# Computed Effects of Substitutions in a Minibinder Against RsbW

The target is the serine/threonine-protein kinase RsbW from Actinokineospora; the binder is a 93-residue minibinder.

Target sequence: MTGDVGGELRLGPVPPAVPSAARVELRLGADQANLTVARSVARSTAAMLDADLDTISDLTLAVDEVCSTLIRLAAPGEPVELTFRRSAAAMTVDASVVAVDDAGPDTGTFGWQILDALVDQVSFAVRPDPRGRPVVRITLVLTRTAGAG

Starting design, the first template: DLEEIKDILKEFAKKFEEFLKDLVKYKGKKKSDKKKRERAALKLMMYMRQAIRDMILEENEDEEEQEELEEFVEELFSKMFRFVKKVMKKFRQ

Predicted complex (target, then binder):
Amino acid sequence: MTGDVGGELRLGPVPPAVPSAARVELRLGADQANLTVARSVARSTAAMLDADLDTISDLTLAVDEVCSTLIRLAAPGEPVELTFRRSAAAMTVDASVVAVDDAGPDTGTFGWQILDALVDQVSFAVRPDPRGRPVVRITLVLTRTAGAG
Amino acid sequence: DLEEIKDILKEFAKKFEEFLKDLVKYKGKKKSDKKKRERAALKLMMYMRQAIRDMILEENEDEEEQEELEEFVEELFSKMFRFVKKVMKKFRQ
């Protein structure tokens, strides 16, 4: 990450805090074919934390499930947006999409139940955007417990 | 063809389900490993579903067939999960 000031790599309004080099943003067309890209980014960002192989595996599976869930909810033509943030204590992934309705993810599915077992925290929110369209947001938190040195 | 692929997936799901059952039931292991085995079974289900989805996308150019196969895979794994949960519940008591 260089000292890029408002370049093409930024996607919409960003909080004023100076982002660390540990922040990666990704915007994907809502298509199952794009999951391999999301997995690669998840794997790479976890590896940059010196996370152990189990943590890398857990994050990769969790991102795959979250993206797959959001793709199924997406309104036609809307992208899935992800932000990977790493800190000394945790990796946070924030994923969102403009959805067809305000129902949100089905937390009773096997995918969600396994997701809940893989990460330290998973949550979702459904809120309207400025145009009144439902935005589904899923947040994952995976706390570092090894490899911190 | 589509129906042949579905048949292969059904056969795989049956064998994989038996493997998962044995993994969570494993009598020769200490009871302290029960939670670890359950977690391994759940992760294996997710990995396998992911691998199958990737193969469907790579081996099939027809978007409509891809969607149908994906729904079929989801149904297979949902059934498999319900079965594995039942086995896990049985051995927790």

The structures and the effects on binding described here are all computed, plausible estimates from a prediction model rather than laboratory measurements.

## Alanine in place of Leu57, methionine in place of Phe81

With both substitutions, the candidate is predicted to bind more weakly than the template. Leu57, on the binder's second helix, packs against target Gln32; Ala57 has no steady contact. On the third helix, Phe81 touches target Phe110 and Gln113, and Met81 keeps both while adding Ile114. The lost contact at position 57 may explain the drop, but the pair was not separated. The template stays unchanged.

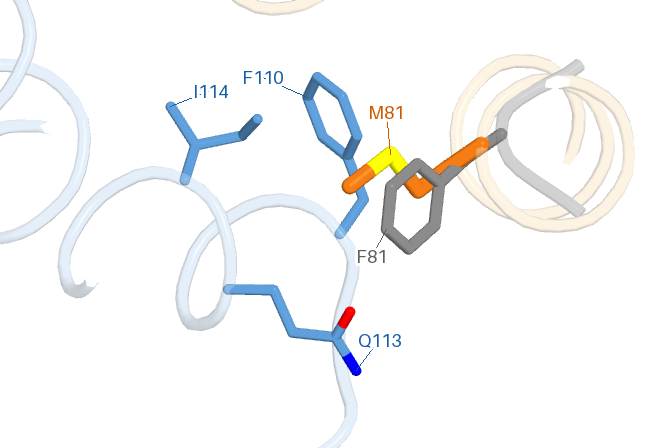
Close-up of methionine in place of Phe81 with target residues Phe110, Gln113 and Ile114; the old side chain is gray, the new one orange and the target's residues blue. Dashes in these pictures mark polar contacts in a single prediction; the discussion ignores those that don't recur across predictions.

## Leucine in place of Phe19, valine in place of Arg49

This candidate's predicted affinity is about equal to the template's. Residue 19, on the first helix, has no steady target contact before or after. On the second helix, Arg49 forms a salt bridge with target Glu65 and packs against target Phe110; Val49 keeps only the Phe110 contact. Losing a charge pair while keeping a nonpolar contact may roughly balance out. The starting design remains the template.

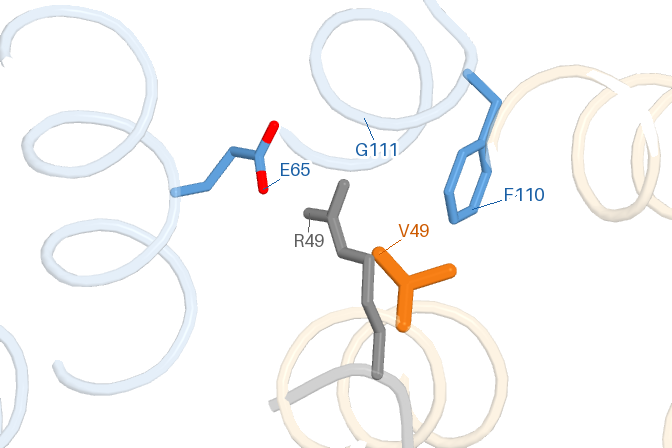
Close-up of valine in place of Arg49, with target residues Glu65, Phe110 and Gly111.

## Tryptophan in place of Arg39, aspartate in place of Gln50

The modelled interaction gets weaker with this pair. Binder Arg39 has a salt bridge with target Asp58 and a hydrogen bond to the backbone of target Ala117. Trp39 keeps a hydrogen bond to Asp58 and packs on Ala117 and Leu118, but carries no positive charge. Gln50 hydrogen-bonds to target Arg39, whereas Asp50 sits near target Asp64, another acid. Lost charge pairing and new repulsion are both plausible causes. Neither substitution is kept.

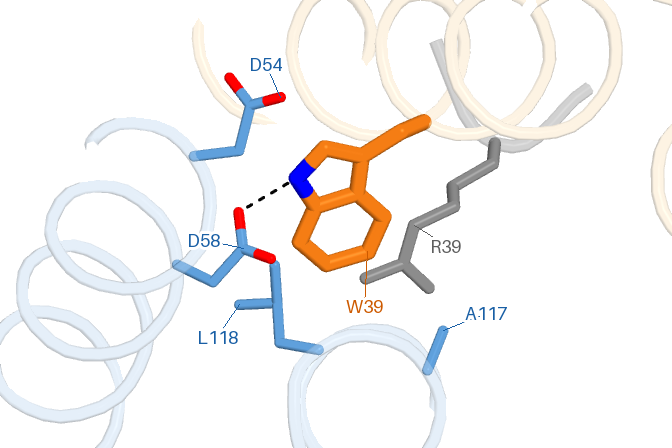
Close-up of tryptophan in place of Arg39, with target residues Asp54, Asp58, Ala117 and Leu118.

## Tyrosine in place of Met45, tryptophan in place of Tyr47

Predicted affinity is much lower for this candidate. In the template, Met45 packs against target Phe110, while Tyr47 hydrogen-bonds to target Ser57 and packs on target Leu61. With both replaced, the model finds no reliable placement, so there are no new contacts to compare. The larger side chains may fit poorly here, though which one matters more is unresolved. The template is again unchanged.

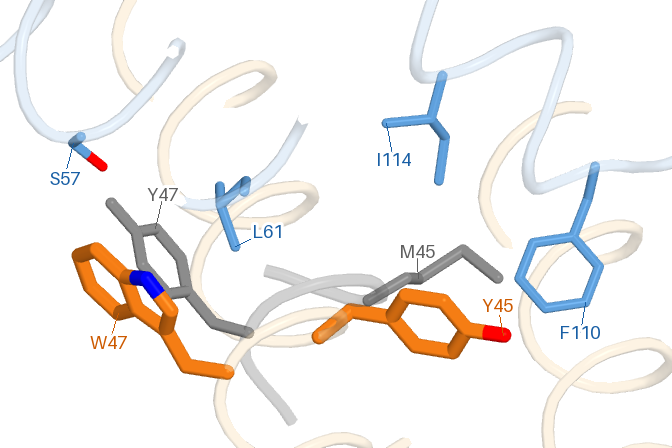
Close-up of tryptophan in place of Tyr47 and tyrosine in place of Met45, with target residues Ser57, Leu61, Phe110 and Ile114.

## Glutamine in place of Ile56, valine in place of Leu57

Together, these substitutions are predicted to strengthen binding by a large margin, and the candidate becomes the new template. Gln56, like Ile56, has no steady target contact. Val57 keeps Leu57's contact with target Gln32 and adds target Ala33, perhaps because a smaller nonpolar side chain suits this spot. Elsewhere, binder Arg53 gains a salt bridge with target Asp64, while Arg49 loses its salt bridge with target Glu65 and lies near target Arg72. The two substitutions' shares of the gain are unknown.

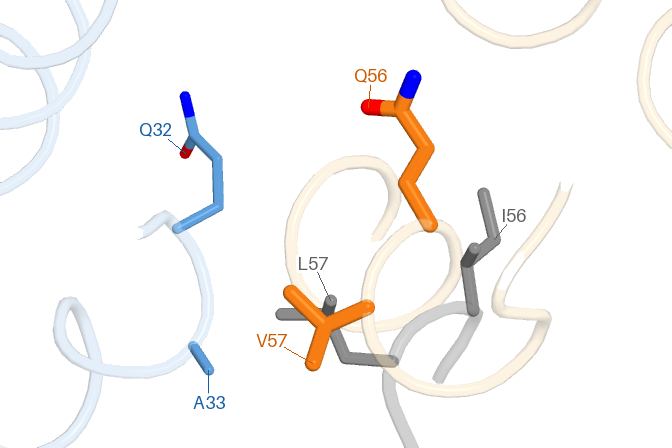
Close-up of valine in place of Leu57 and glutamine in place of Ile56, with target residues Gln32 and Ala33.

## Methionine in place of Asp54

This single substitution makes the modelled interaction far weaker. Binder Asp54, on the second helix, forms a salt bridge with target Arg39. Met54 still packs on that arginine but cannot pair with its charge, which is a likely reason for the loss. The modelled pose also shifts, and binder Arg39 loses its hydrogen bond to the backbone of target Ala117. Asp54 stays in the template.

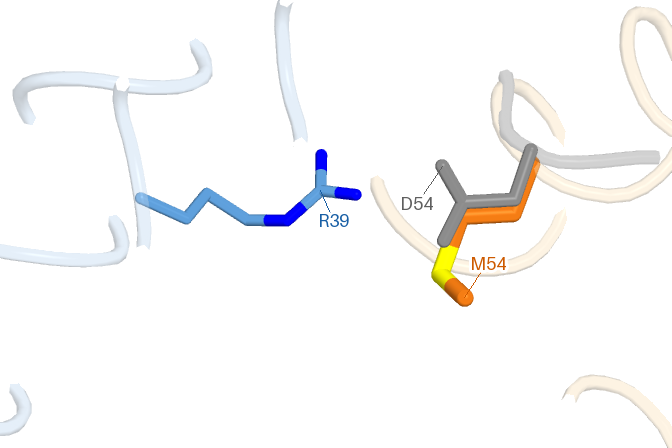
Close-up of methionine in place of Asp54, with target residue Arg39.

## Valine in place of Arg49

Tried alone on the current template, this substitution is predicted to strengthen binding. Arg49 packs on target Phe110 but lies close to target Arg72, a like charge, and no longer has a salt bridge with target Glu65. Val49 keeps the Phe110 contact, so relief from repulsion is a reasonable explanation. That would also fit the earlier, neutral result, when the arginine still had its acidic partner. Val49 joins Gln56 and Val57 in the template.

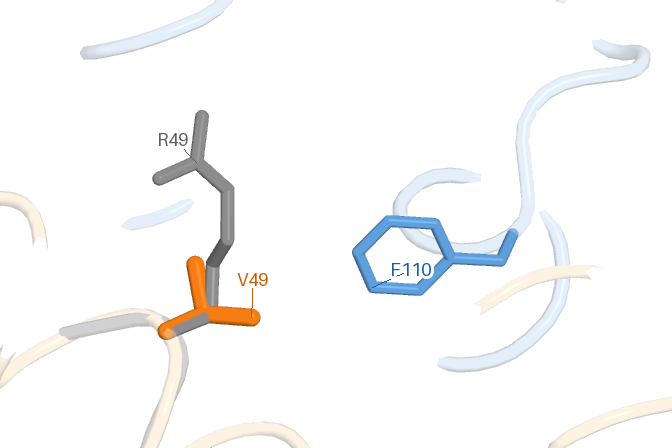
Close-up of valine in place of Arg49, with target residue Phe110.

## Asparagine in place of Arg53, glutamine in place of Asp54

The candidate with both changes has a much lower predicted affinity. Arg53 forms salt bridges with target Asp64 and Glu65, hydrogen-bonds to target Ser68 and packs on target Leu35; its neighbor Asp54 pairs with target Arg39. Both replacements are uncharged, and the model no longer gives a dependable arrangement. Loss of these charge pairs is the likely cause, with the two contributions unseparated. The template keeps both original residues.

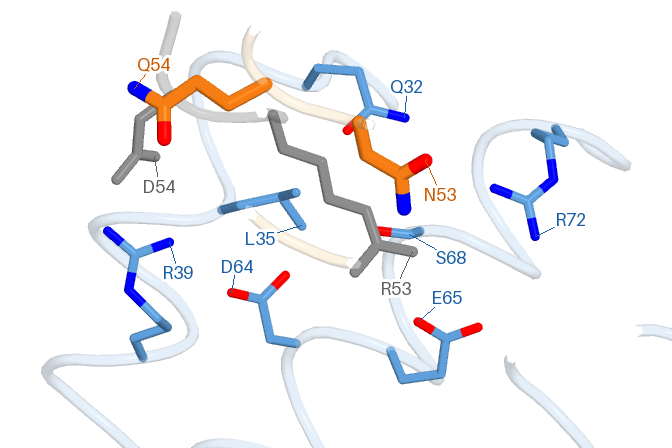
Close-up of asparagine in place of Arg53 and glutamine in place of Asp54, with target residues Gln32, Leu35, Arg39, Asp64, Glu65, Ser68 and Arg72.

## Lysine in place of Arg53, methionine in place of Phe77

Binding is predicted to weaken greatly with this pair. Lys53 retains the salt bridges with target Asp64 and Glu65 and the hydrogen bond to Ser68, but loses the packing on Leu35 and Ser68. On the third helix, Met77 still packs on target Phe110, as Phe77 does, yet nearby binder Val73 loses its contact with that residue. This candidate alone cannot divide the blame, and the template stands.

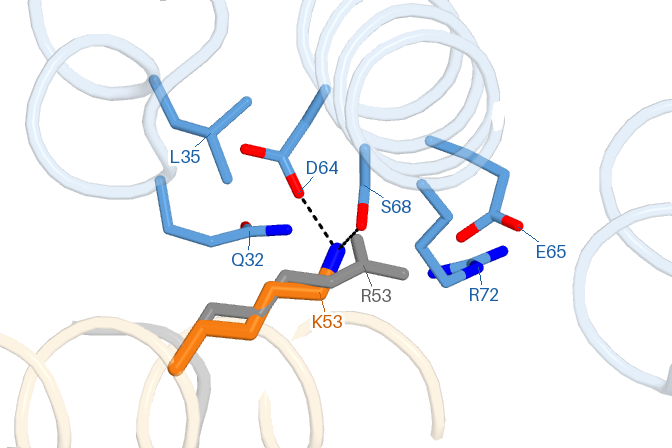
Close-up of lysine in place of Arg53, with target residues Gln32, Leu35, Asp64, Glu65, Ser68 and Arg72.

## Glutamine in place of Met45

The modelled interaction becomes far weaker with this one substitution. Met45 packs against target Ile114, a nonpolar residue. With Gln45, the complex has no dependable modelled pose, so its contacts cannot be compared. A polar side chain facing a nonpolar patch is a plausible problem. Met45 is retained.

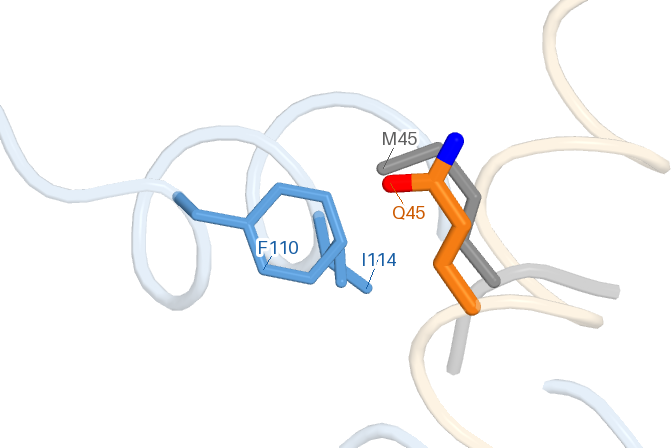
Close-up of glutamine in place of Met45, with target residues Phe110 and Ile114.

## Methionine in place of Phe77

Even by itself, this substitution sharply lowers predicted affinity. Met77 still packs on target Phe110, but binder Val73 loses its contact there, and Gln56 loses its hydrogen bond to target Gln32. An aromatic side chain may suit Phe110 better than a flexible, nonaromatic one. The result also suggests that this change accounts for much of the loss in the earlier pair with Lys53. The template is unchanged.

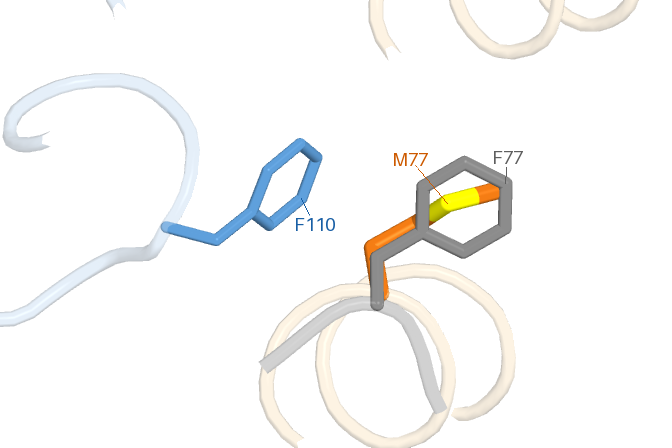
Close-up of methionine in place of Phe77, with target residue Phe110.

## Histidine in place of Arg39, asparagine in place of Glu74

This pair is predicted to weaken binding. His39 keeps a hydrogen bond to target Asp58 and packing on target Leu118, but loses the salt bridge and the hydrogen bond to the backbone of Ala117. On the third helix, Glu74 packs on target Thr109 and Phe110 and hydrogen-bonds to the backbone of Phe110; Asn74 makes only marginal contact with Phe110. Weaker polar pairing at both sites may contribute. Arg39 and Glu74 remain.

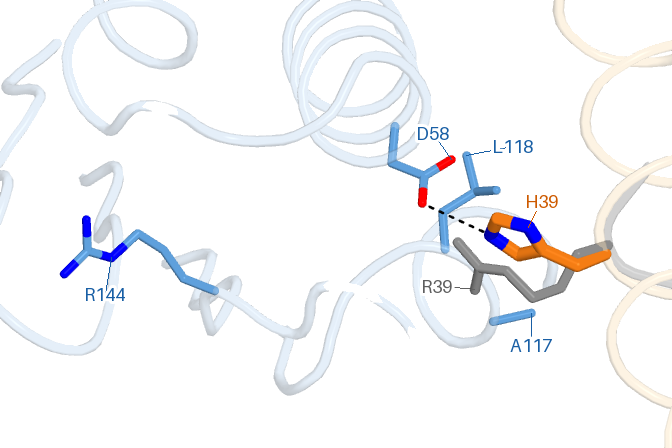
Close-up of histidine in place of Arg39, with target residues Asp58, Ala117, Leu118 and Arg144.

## Arginine in place of Lys27, arginine in place of Gln66

Predicted affinity is essentially unchanged by this pair. Residue 27 lies in a loop and residue 66 on the third helix; neither has a steady target contact before or after substitution. That absence probably explains the neutral result. The template is not updated.

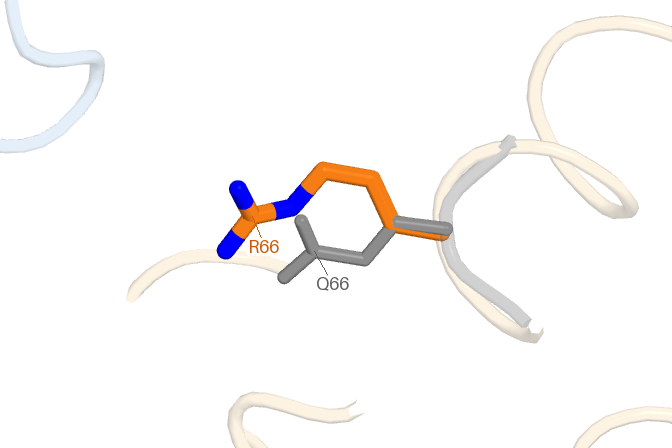
Close-up of arginine in place of Gln66, with no target residue close enough to be drawn.

## Lysine in place of Arg53

On its own, this substitution is predicted to weaken binding, though less severely than when Met77 is also present. Lys53 keeps the packing on target Leu35 and Ser68 and the salt bridges with Asp64 and Glu65, but loses the hydrogen bond to Ser68. Lysine has the same charge as arginine but fewer hydrogen-bonding groups, a likely reason for the drop. Arg53 stays.

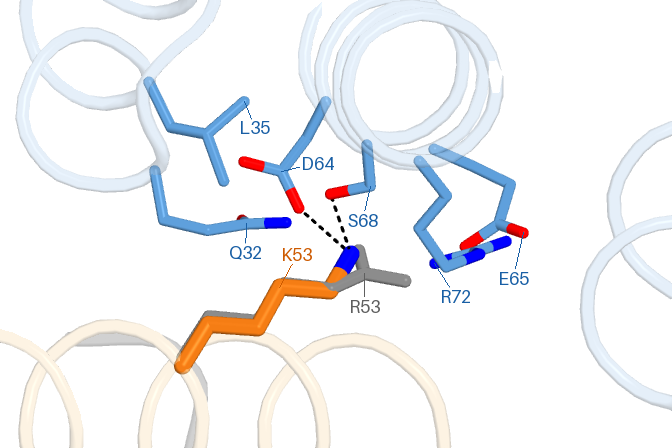
Close-up of lysine in place of Arg53, with target residues Gln32, Leu35, Asp64, Glu65, Ser68 and Arg72.

## Methionine in place of Phe77, leucine in place of Ser78

The modelled interaction is much weaker with these two substitutions. Ser78 makes only slight contact with target Phe110, while Leu78 packs on it. Met77 also keeps its Phe110 contact, but Val73 loses its own, and Met45 no longer packs on target Ile114. The added leucine contact evidently does not offset the loss expected from Met77. The template is retained.

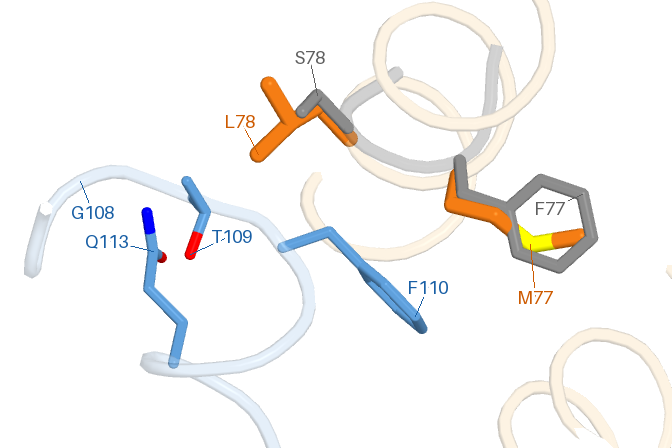
Close-up of leucine in place of Ser78 and methionine in place of Phe77, with target residues Gly108, Thr109, Phe110 and Gln113.

## Arginine in place of Gln66

Alone, this substitution leaves predicted binding about the same. Neither Gln66 nor Arg66 has a steady target contact, so added charge here seems to have little to act on. The template again stays as it is.

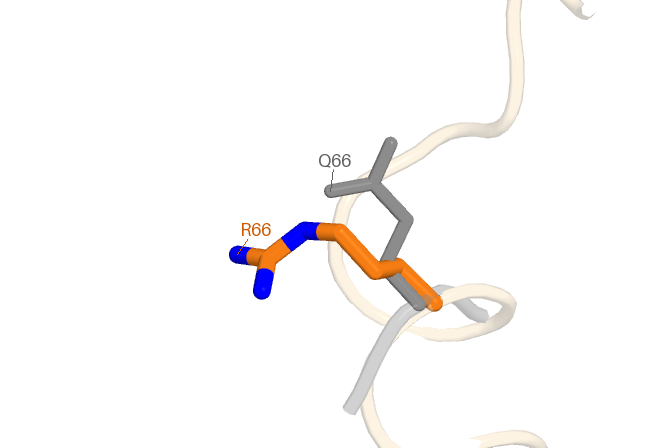
Close-up of arginine in place of Gln66, with no target residue close enough to be drawn.

## The final design

The overall best candidate is the starting design with Gln56, Val57 and Val49. Its predicted affinity is much higher than that of the start.

Final sequence: DLEEIKDILKEFAKKFEEFLKDLVKYKGKKKSDKKKRERAALKLMMYMVQAIRDMQVEENEDEEEQEELEEFVEELFSKMFRFVKKVMKKFRQ

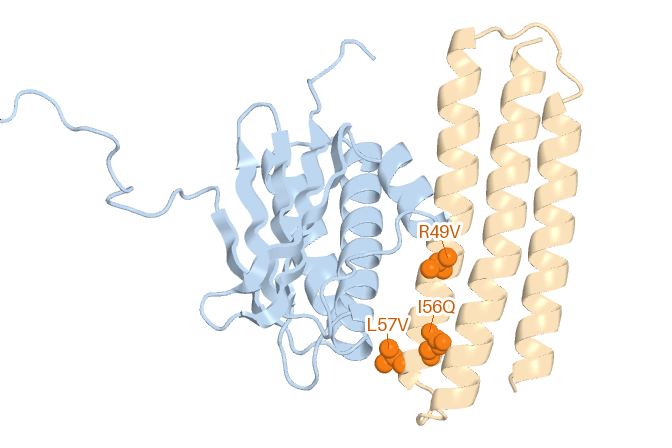
The whole final complex, with the target pale blue, the binder pale orange and the side chains that differ from the start shown as orange spheres.

## What this target wants from a binder

The predictions favor a second helix that matches the target's charges. Asp54 should stay acidic to pair with target Arg39, and Arg53 should stay arginine beside target Asp64, Glu65 and Ser68; even lysine is predicted to be worse. Arg39 appears to need its positive charge near target Asp58, although both of its replacements were tested alongside other changes.

Around target Phe110 and Ile114, the predictions favor nonpolar side chains: methionine at 45, valine at 49 and, above all, phenylalanine at 77. Glutamine at 45 and methionine at 77 are each costly alone. Position 57 seems to suit a modest nonpolar side chain such as valine, though its benefit was seen only together with Gln56.

The main things to avoid are uncharged replacements in the salt bridges, an acid near target Asp64, and a positive charge near target Arg72 that lacks an acidic partner. Changes at positions without target contact, such as 66, offer little predicted gain.